Reshaping a nanobody against a DUF4911 domain-containing protein

A glutamate projecting from a helix of the DUF4911 domain-containing protein of Sandaracinus amylolyticus marked this site, and all three binding loops of the starting nanobody converged on it. Every structure and outcome described here was computed, and nothing was measured in a laboratory.

Target sequence: MSDTTDGASHVPLGEGLVVRRLRMQPSDIVRLRGILAGYDGLASAHGDRTGVVVLVTTTDREAELDEWLEDVAREIALEVIAE

Starting nanobody, numbered sequentially rather than by an antibody scheme: QVQLVESGGGLVQAGGSLRLSCAVSGRTSSIYAIGWFRQAPGKEREFVAGIYWYGSPPYVADSAKGRFTISRDNAKNSVYLQMDSLKPEDTALYYCAATNVYGRLSEATEDSFAYWGQGTQVTVSS

Predicted structure:
Amino acid sequence: MSDTTDGASHVPLGEGLVVRRLRMQPSDIVRLRGILAGYDGLASAHGDRTGVVVLVTTTDREAELDEWLEDVAREIALEVIAE
Amino acid sequence: QVQLVESGGGLVQAGGSLRLSCAVSGRTSSIYAIGWFRQAPGKEREFVAGIYWYGSPPYVADSAKGRFTISRDNAKNSVYLQMDSLKPEDTALYYCAATNVYGRLSEATEDSFAYWGQGTQVTVSS
Repeated sequence: MSDTTDGASHVPLGEGLVVRRLRMQPSDIVRLRGILAGYDGLASAHGDRTGVVVLVTTTDREAELDEWLEDVAREIALEVIAE
Repeated sequence: QVQLVESGGGLVQAGGSLRLSCAVSGRTSSIYAIGWFRQAPGKEREFVAGIYWYGSPPYVADSAKGRFTISRDNAKNSVYLQMDSLKPEDTALYYCAATNVYGRLSEATEDSFAYWGQGTQVTVSS
């Protein structure tokens, strides 16, 4: 259980949202969206033309998202980019 | 880009302990994972342990399981390898390495990592 003893929220998460910023080949964005569609609303994907994709999910699904990305990484090269 | 500096190596008797440190600097916000490798003379470099920047559990190779622990101090941008119950076969040059590419640490090879430190020598005497 998270420690919340000081009366202010200690959880620095954006109010229930988790964000991952990734770089991949632009042609792989379609593949990523197609694979993601099979995972029952795991995350929303917001891509641009440069190959940057922002994935958004809820905090309770953070571990599931990261495990999914590890599996996807077997097919698509995924780089973390700084915010 | 990313620079890695290992420290904490040395000479220790079998059964003893050492704590290796990896200081990480540069564009650290793009790091996905940090790993420790080791290379004994005349042998291939082998993966010892790794830690994800995100909340997944760390991975320790079978040869080190139960004896080595990897941890991270975000405030210091450092990764540590605590080595207990050391054996002469742990003698090697230990490298810290970093990657910004997603992948399972249980499947990691040296090709998975783009940034490398210079290494720190660990020698375990009998």

That glutamate, target Glu70, shared its helical stretch with Asp66, Asp71 and Arg74. Nearby, the binder's CDR3 made backbone hydrogen bonds to target Leu78 and Val80. Each trial mutated the best binder so far, called the reference.

The first trial changed Asn100 to Val in CDR3, and predicted affinity decreased. Asn100 had bonded to target Val80 through its backbone, and the variant could not be placed reliably. Valine's branched side chain may have disturbed that pairing.

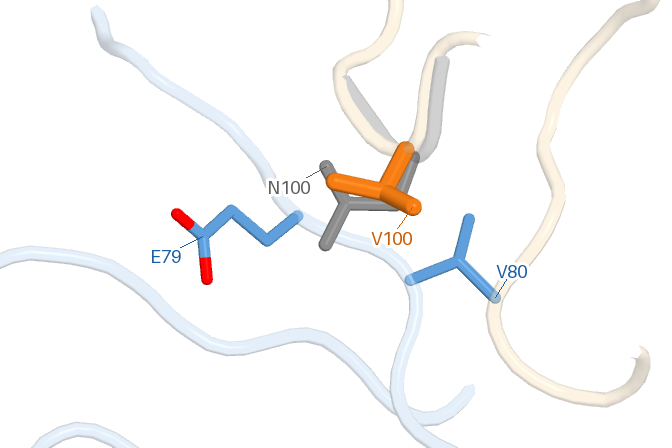
Asn100 to Val, overlaid on the earlier pose, with the old side chain gray, the new one orange and target Glu79 and Val80 blue. These views use one predicted model apiece and draw its polar contacts as dashes; a bond that most other predictions lack is treated as absent in the text.

Arg104 to His, also in CDR3, outperformed the reference in silico. Arginine had formed a salt bridge with target Asp71 but lay near the like-charged target Arg74. Histidine hydrogen-bonded to both and to Glu70, suggesting that a largely neutral side chain suited this mixed charge. Binder Asn100 also gained a hydrogen bond to target Glu79. His104 was carried forward.

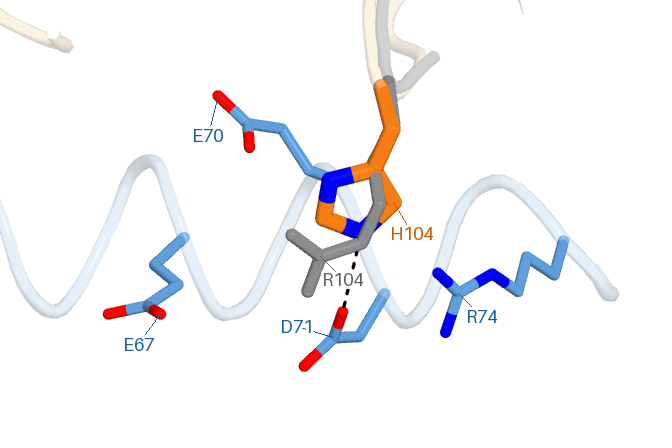
Arg104 to His beside target Glu67, Glu70, Asp71 and Arg74.

Pairing Ser29 to Ile in CDR1 with Tyr54 to Asn in CDR2 made the modelled interaction much weaker. Ser29 had only grazed the target's C-terminal end, while Tyr54 had rested against target Arg20. Losing that ring may have mattered, but neither mutation was isolated.

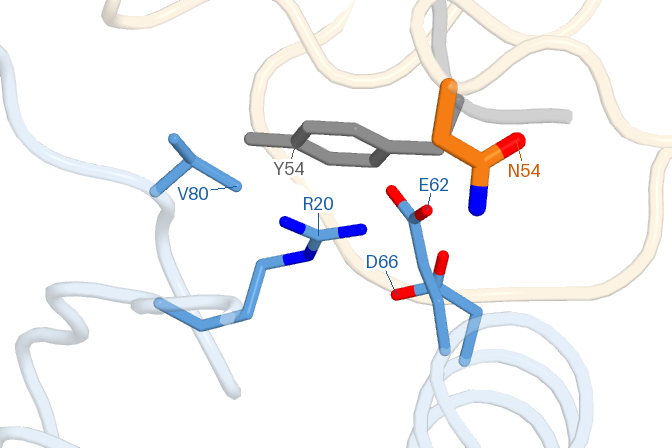
Tyr54 to Asn, overlaid on the earlier pose, with target Arg20, Glu62, Asp66 and Val80.

In CDR3, Gly103 to Leu with His104 to Arg was computed to be highly unfavorable. Glycine had lightly touched target Glu70 and Ala73, and the reversion removed the hydrogen-bonding histidine. No dependable structure emerged to apportion the loss.

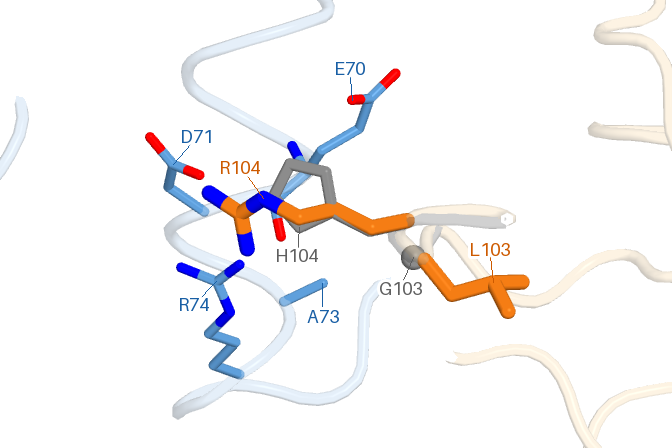
Gly103 to Leu and His104 to Arg, overlaid on the earlier pose, with target Glu70, Asp71, Ala73 and Arg74.

Val101 to Phe in CDR3 was predicted to impair binding severely. Valine had only brushed target Leu78 and Glu79, and the variant's placement was uncertain, so the contacts did not explain the result.

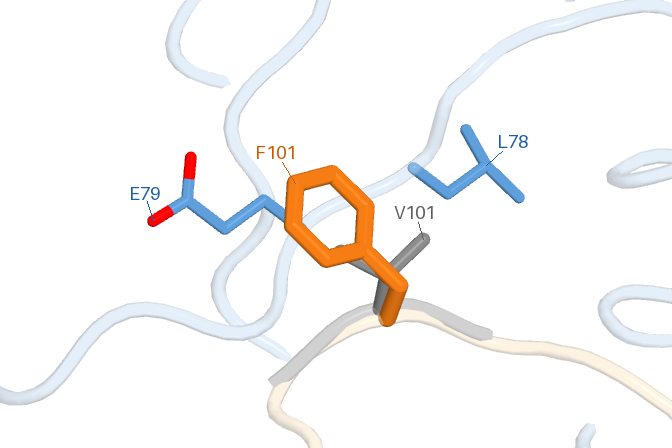
Val101 to Phe beside target Leu78 and Glu79.

With Ser29 to Ile and Gly103 to Trp, predicted affinity decreased sharply. Both small residues had made only glancing contact with the target. Added bulk may have distorted either loop, though no trustworthy pose showed this.

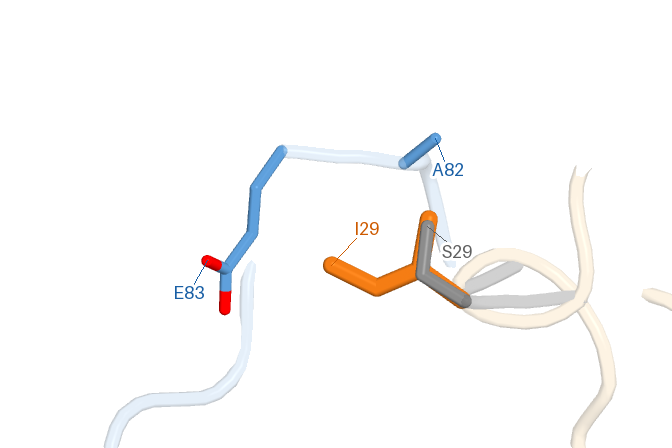
Ser29 to Ile, overlaid on the earlier pose, with target Ala82 and Glu83.

Ser29 to Ala with Tyr102 to Asn greatly underperformed in silico. Tyr102, in CDR3, had lain against target Leu22, Leu69, Glu70, Leu78 and Val80 and hydrogen-bonded to Arg20 and Asp66. A small polar residue probably could not cover this largely hydrophobic patch, although the accompanying alanine may have contributed.

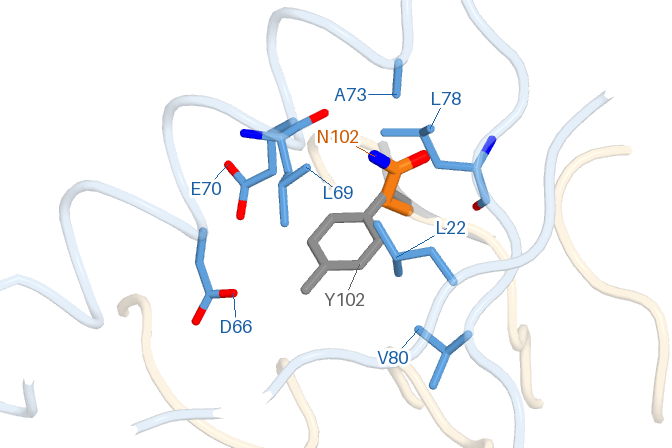
Tyr102 to Asn, overlaid on the earlier pose, with target residues including Leu22, Leu69, Leu78 and Val80.

Tyr102 to Trp alone made the modelled interaction far weaker. Tryptophan is aromatic too, but it is larger and lacks tyrosine's hydroxyl. The variant found no convincing pose, so perhaps this version of the binder could not seat the bigger ring.

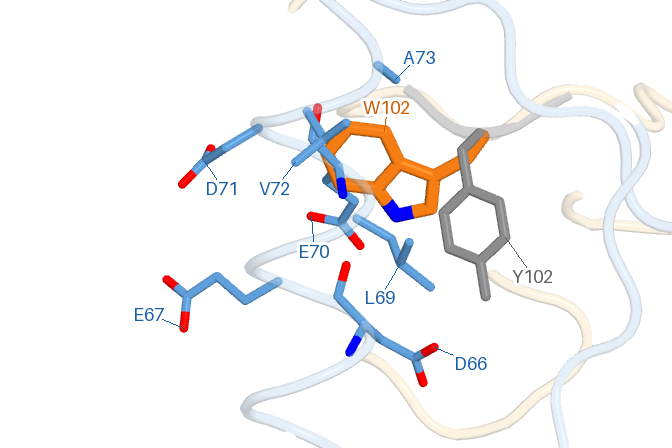
Tyr102 to Trp, overlaid on the earlier pose, with target residues including Asp66, Leu69, Glu70 and Ala73.

Tyr54 to Ile together with Tyr102 to Met was computed to be strongly unfavorable. The pair removed the rings that had met target Arg20 and the leucine patch. Hydrophobicity alone apparently did not replace them, though either mutation could have been responsible.

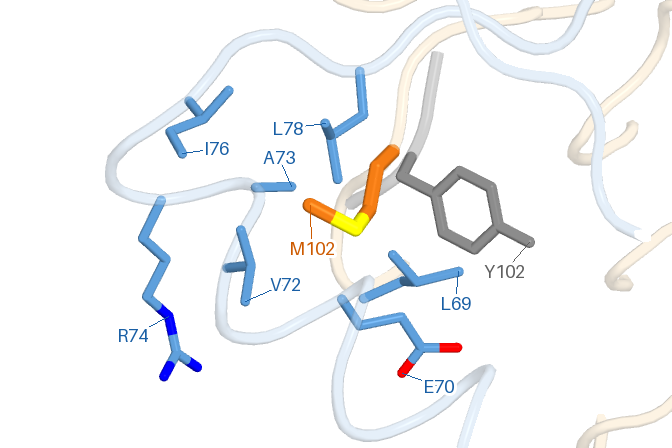
Tyr102 to Met, overlaid on the earlier pose, with target residues including Leu69, Glu70, Ala73 and Leu78.

Asn100 to Glu was predicted to impair binding greatly. Asparagine had hydrogen-bonded to target Glu79 in the reference, and placing another carboxylate there probably caused repulsion.

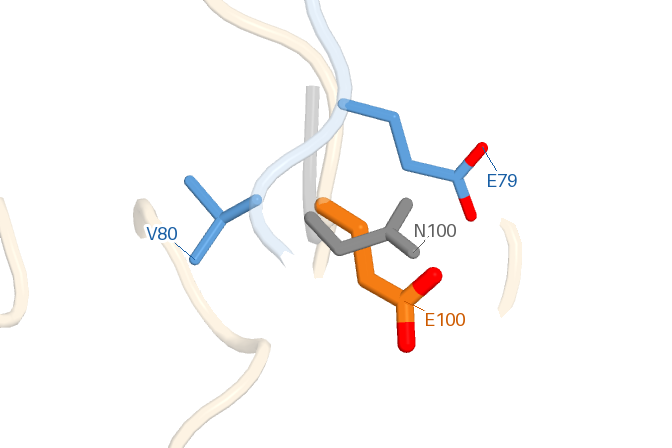
Asn100 to Glu, overlaid on the earlier pose, with target Glu79 and Val80.

In CDR1, Tyr32 to Asn decreased predicted affinity steeply. Tyrosine had hydrogen-bonded to target Glu70 while leaning on target Val80. Asparagine was presumably too short and polar to stand in for the ring.

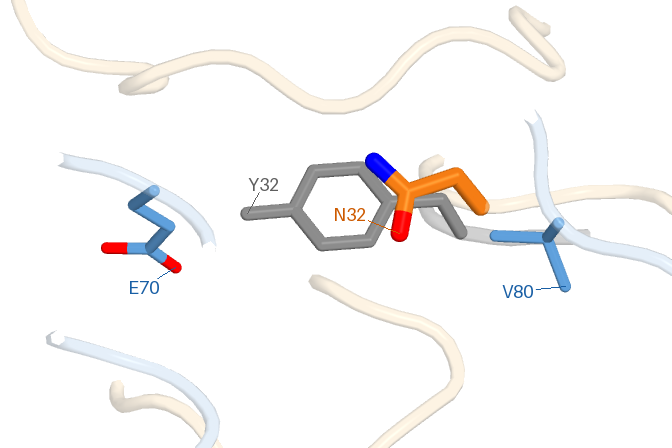
Tyr32 to Asn beside target Glu70 and Val80.

With Tyr52 to Lys in CDR2, the modelled interaction got stronger. Tyrosine had simply rested against target Glu70, whereas lysine formed a salt bridge with it. That charge pairing seemingly outweighed losses elsewhere, including binder Tyr54's contact with target Arg20 and binder Ser56's hydrogen bond to Glu70. Lys52 joined the reference.

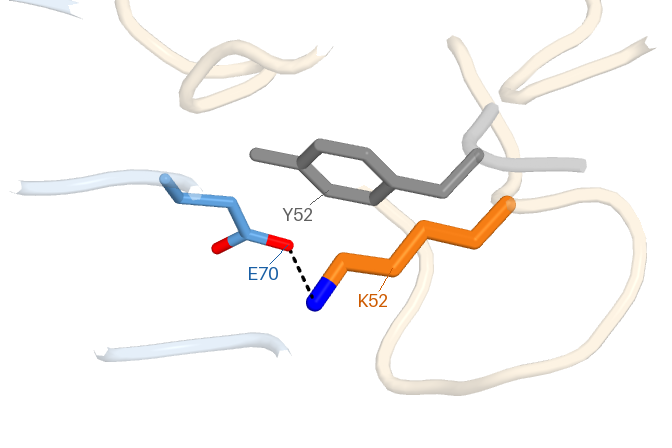
Tyr52 to Lys beside target Glu70.

Val101 to Phe combined with Tyr102 to Trp was predicted to improve binding. Phenylalanine settled against target Ala77, Leu78 and Glu79, where valine had made little contact. Tryptophan gave up the hydrogen bonds to target Arg20 and Asp66 but lay against both, covered the leucine patch and kept the backbone bond to Leu78.

Each mutation alone had been computed to be highly unfavorable, but before Lys52 was present. The rings may have needed each other, the lysine, or both. The pair was carried forward.

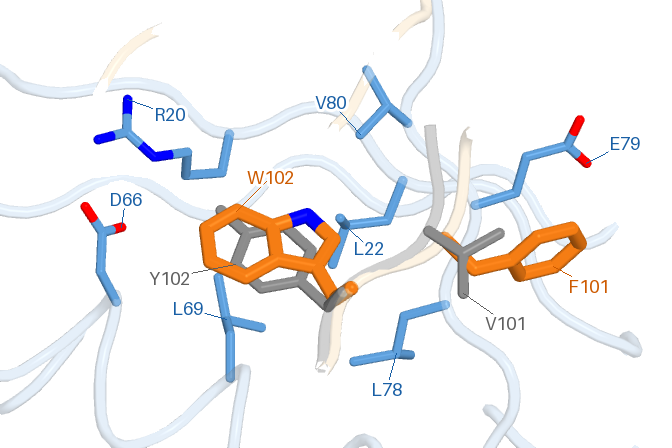
Val101 to Phe and Tyr102 to Trp with target residues including Arg20, Leu22, Leu69, Leu78 and Glu79.

Ser30 to Lys in CDR1 with Phe101 to Tyr underperformed in silico by a wide margin. Serine had skimmed target Val80 and Ala82, while phenylalanine had lain along target Ala77 to Glu79. Either the new charge or the added hydroxyl could have interfered, and the uncertain pose left this open.

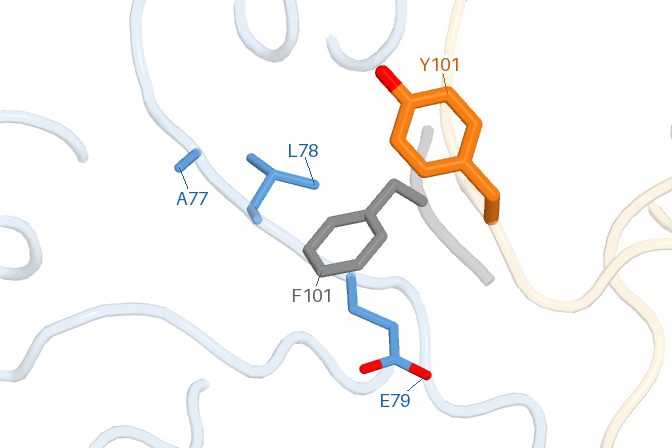
Phe101 to Tyr beside target Ala77, Leu78 and Glu79.

Tyr32 to Glu left the modelled interaction much weaker. It removed the ring from target Val80 and put an acid where tyrosine had bonded to target Glu70, probably adding repulsion to lost packing.

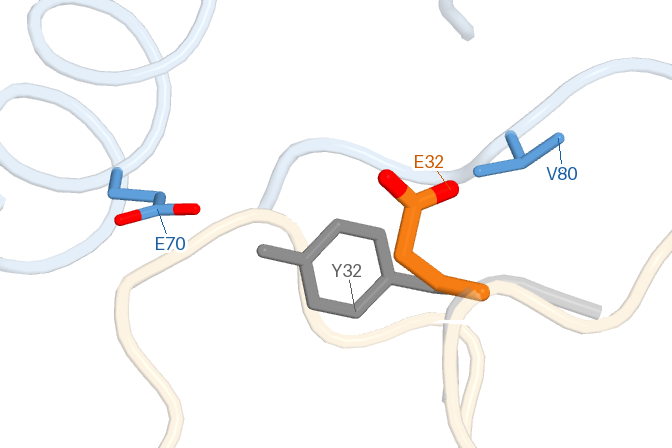
Tyr32 to Glu, overlaid on the earlier pose, with target Glu70 and Val80.

Tyr32 to Phe with Gly103 to Leu was computed to be favorable. Phenylalanine stayed against target Val80 without the hydrogen bond to Glu70, suggesting that the ring mattered more than the hydroxyl. Leucine, like glycine, only grazed target Glu70 and Ala73. The contacts did not explain the gain, and neither mutation could be credited alone. Both entered the reference.

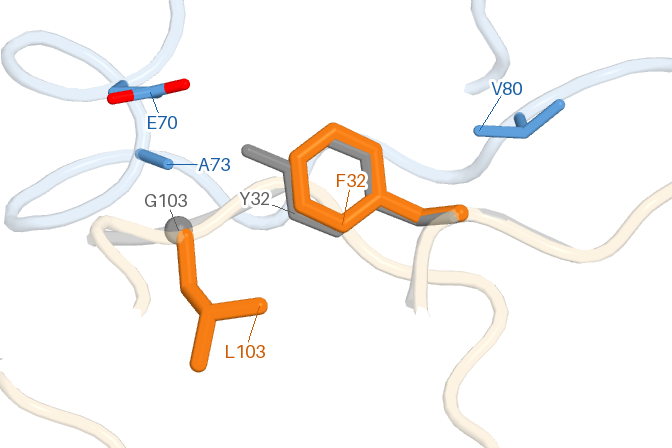
Tyr32 to Phe and Gly103 to Leu beside target Glu70, Ala73 and Val80.

His104 to Arg left predicted affinity about unchanged. Arginine replaced histidine's hydrogen bonds with salt bridges to target Glu67, Glu70 and Asp71, but again approached target Arg74. Its charge pairing, broader than in the starting design, may have offset that repulsion. His104 stayed.

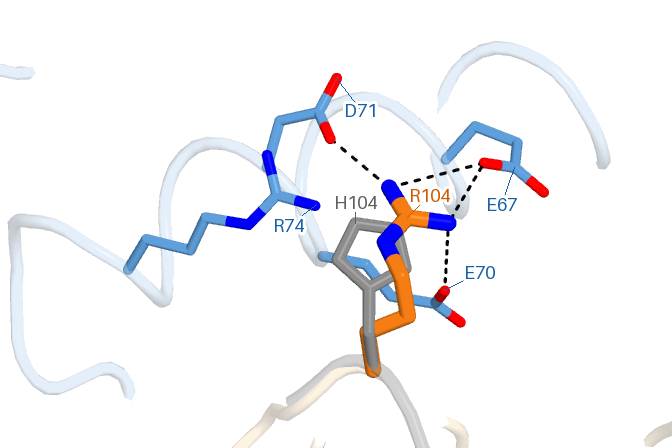
His104 to Arg beside target Glu67, Glu70, Asp71 and Arg74.

The best design overall carried Tyr32 to Phe, Tyr52 to Lys, Val101 to Phe, Tyr102 to Trp, Gly103 to Leu and Arg104 to His. It far outperformed the starting nanobody in silico, and its interface was predicted with confidence.

Final sequence: QVQLVESGGGLVQAGGSLRLSCAVSGRTSSIFAIGWFRQAPGKEREFVAGIKWYGSPPYVADSAKGRFTISRDNAKNSVYLQMDSLKPEDTALYYCAATNFWLHLSEATEDSFAYWGQGTQVTVSS

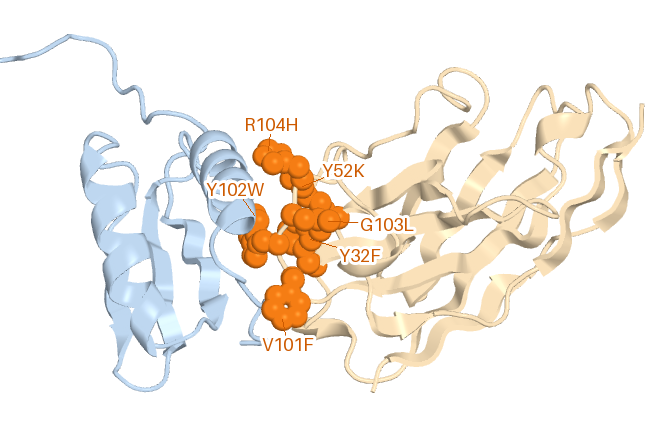
The final complex, with the target pale blue, the binder pale orange and the side chains that differ from the start as orange spheres.

Against this target, the predictions favored a binder that met the helix with complementary polar groups: Lys52 paired with target Glu70, His104 hydrogen-bonded across target Glu70, Asp71 and Arg74, and the unchanged Glu107 paired with target Arg74. Arginine did as well at binder position 104 only in the final setting.

They also favored aromatic rings at the hydrophobic surface, with binder Phe32 on target Val80, Phe101 along target Ala77 to Glu79, and Trp102 over target Leu22, Leu69 and Leu78. Phe101 and Trp102 were favored only when introduced together with Lys52 present. Backbone bonds from binder positions 100 and 102 held CDR3 against the target. The predictions argued against valine or glutamate in place of Asn100, small polar or acidic residues at position 32, and combinations that removed the ring at position 102.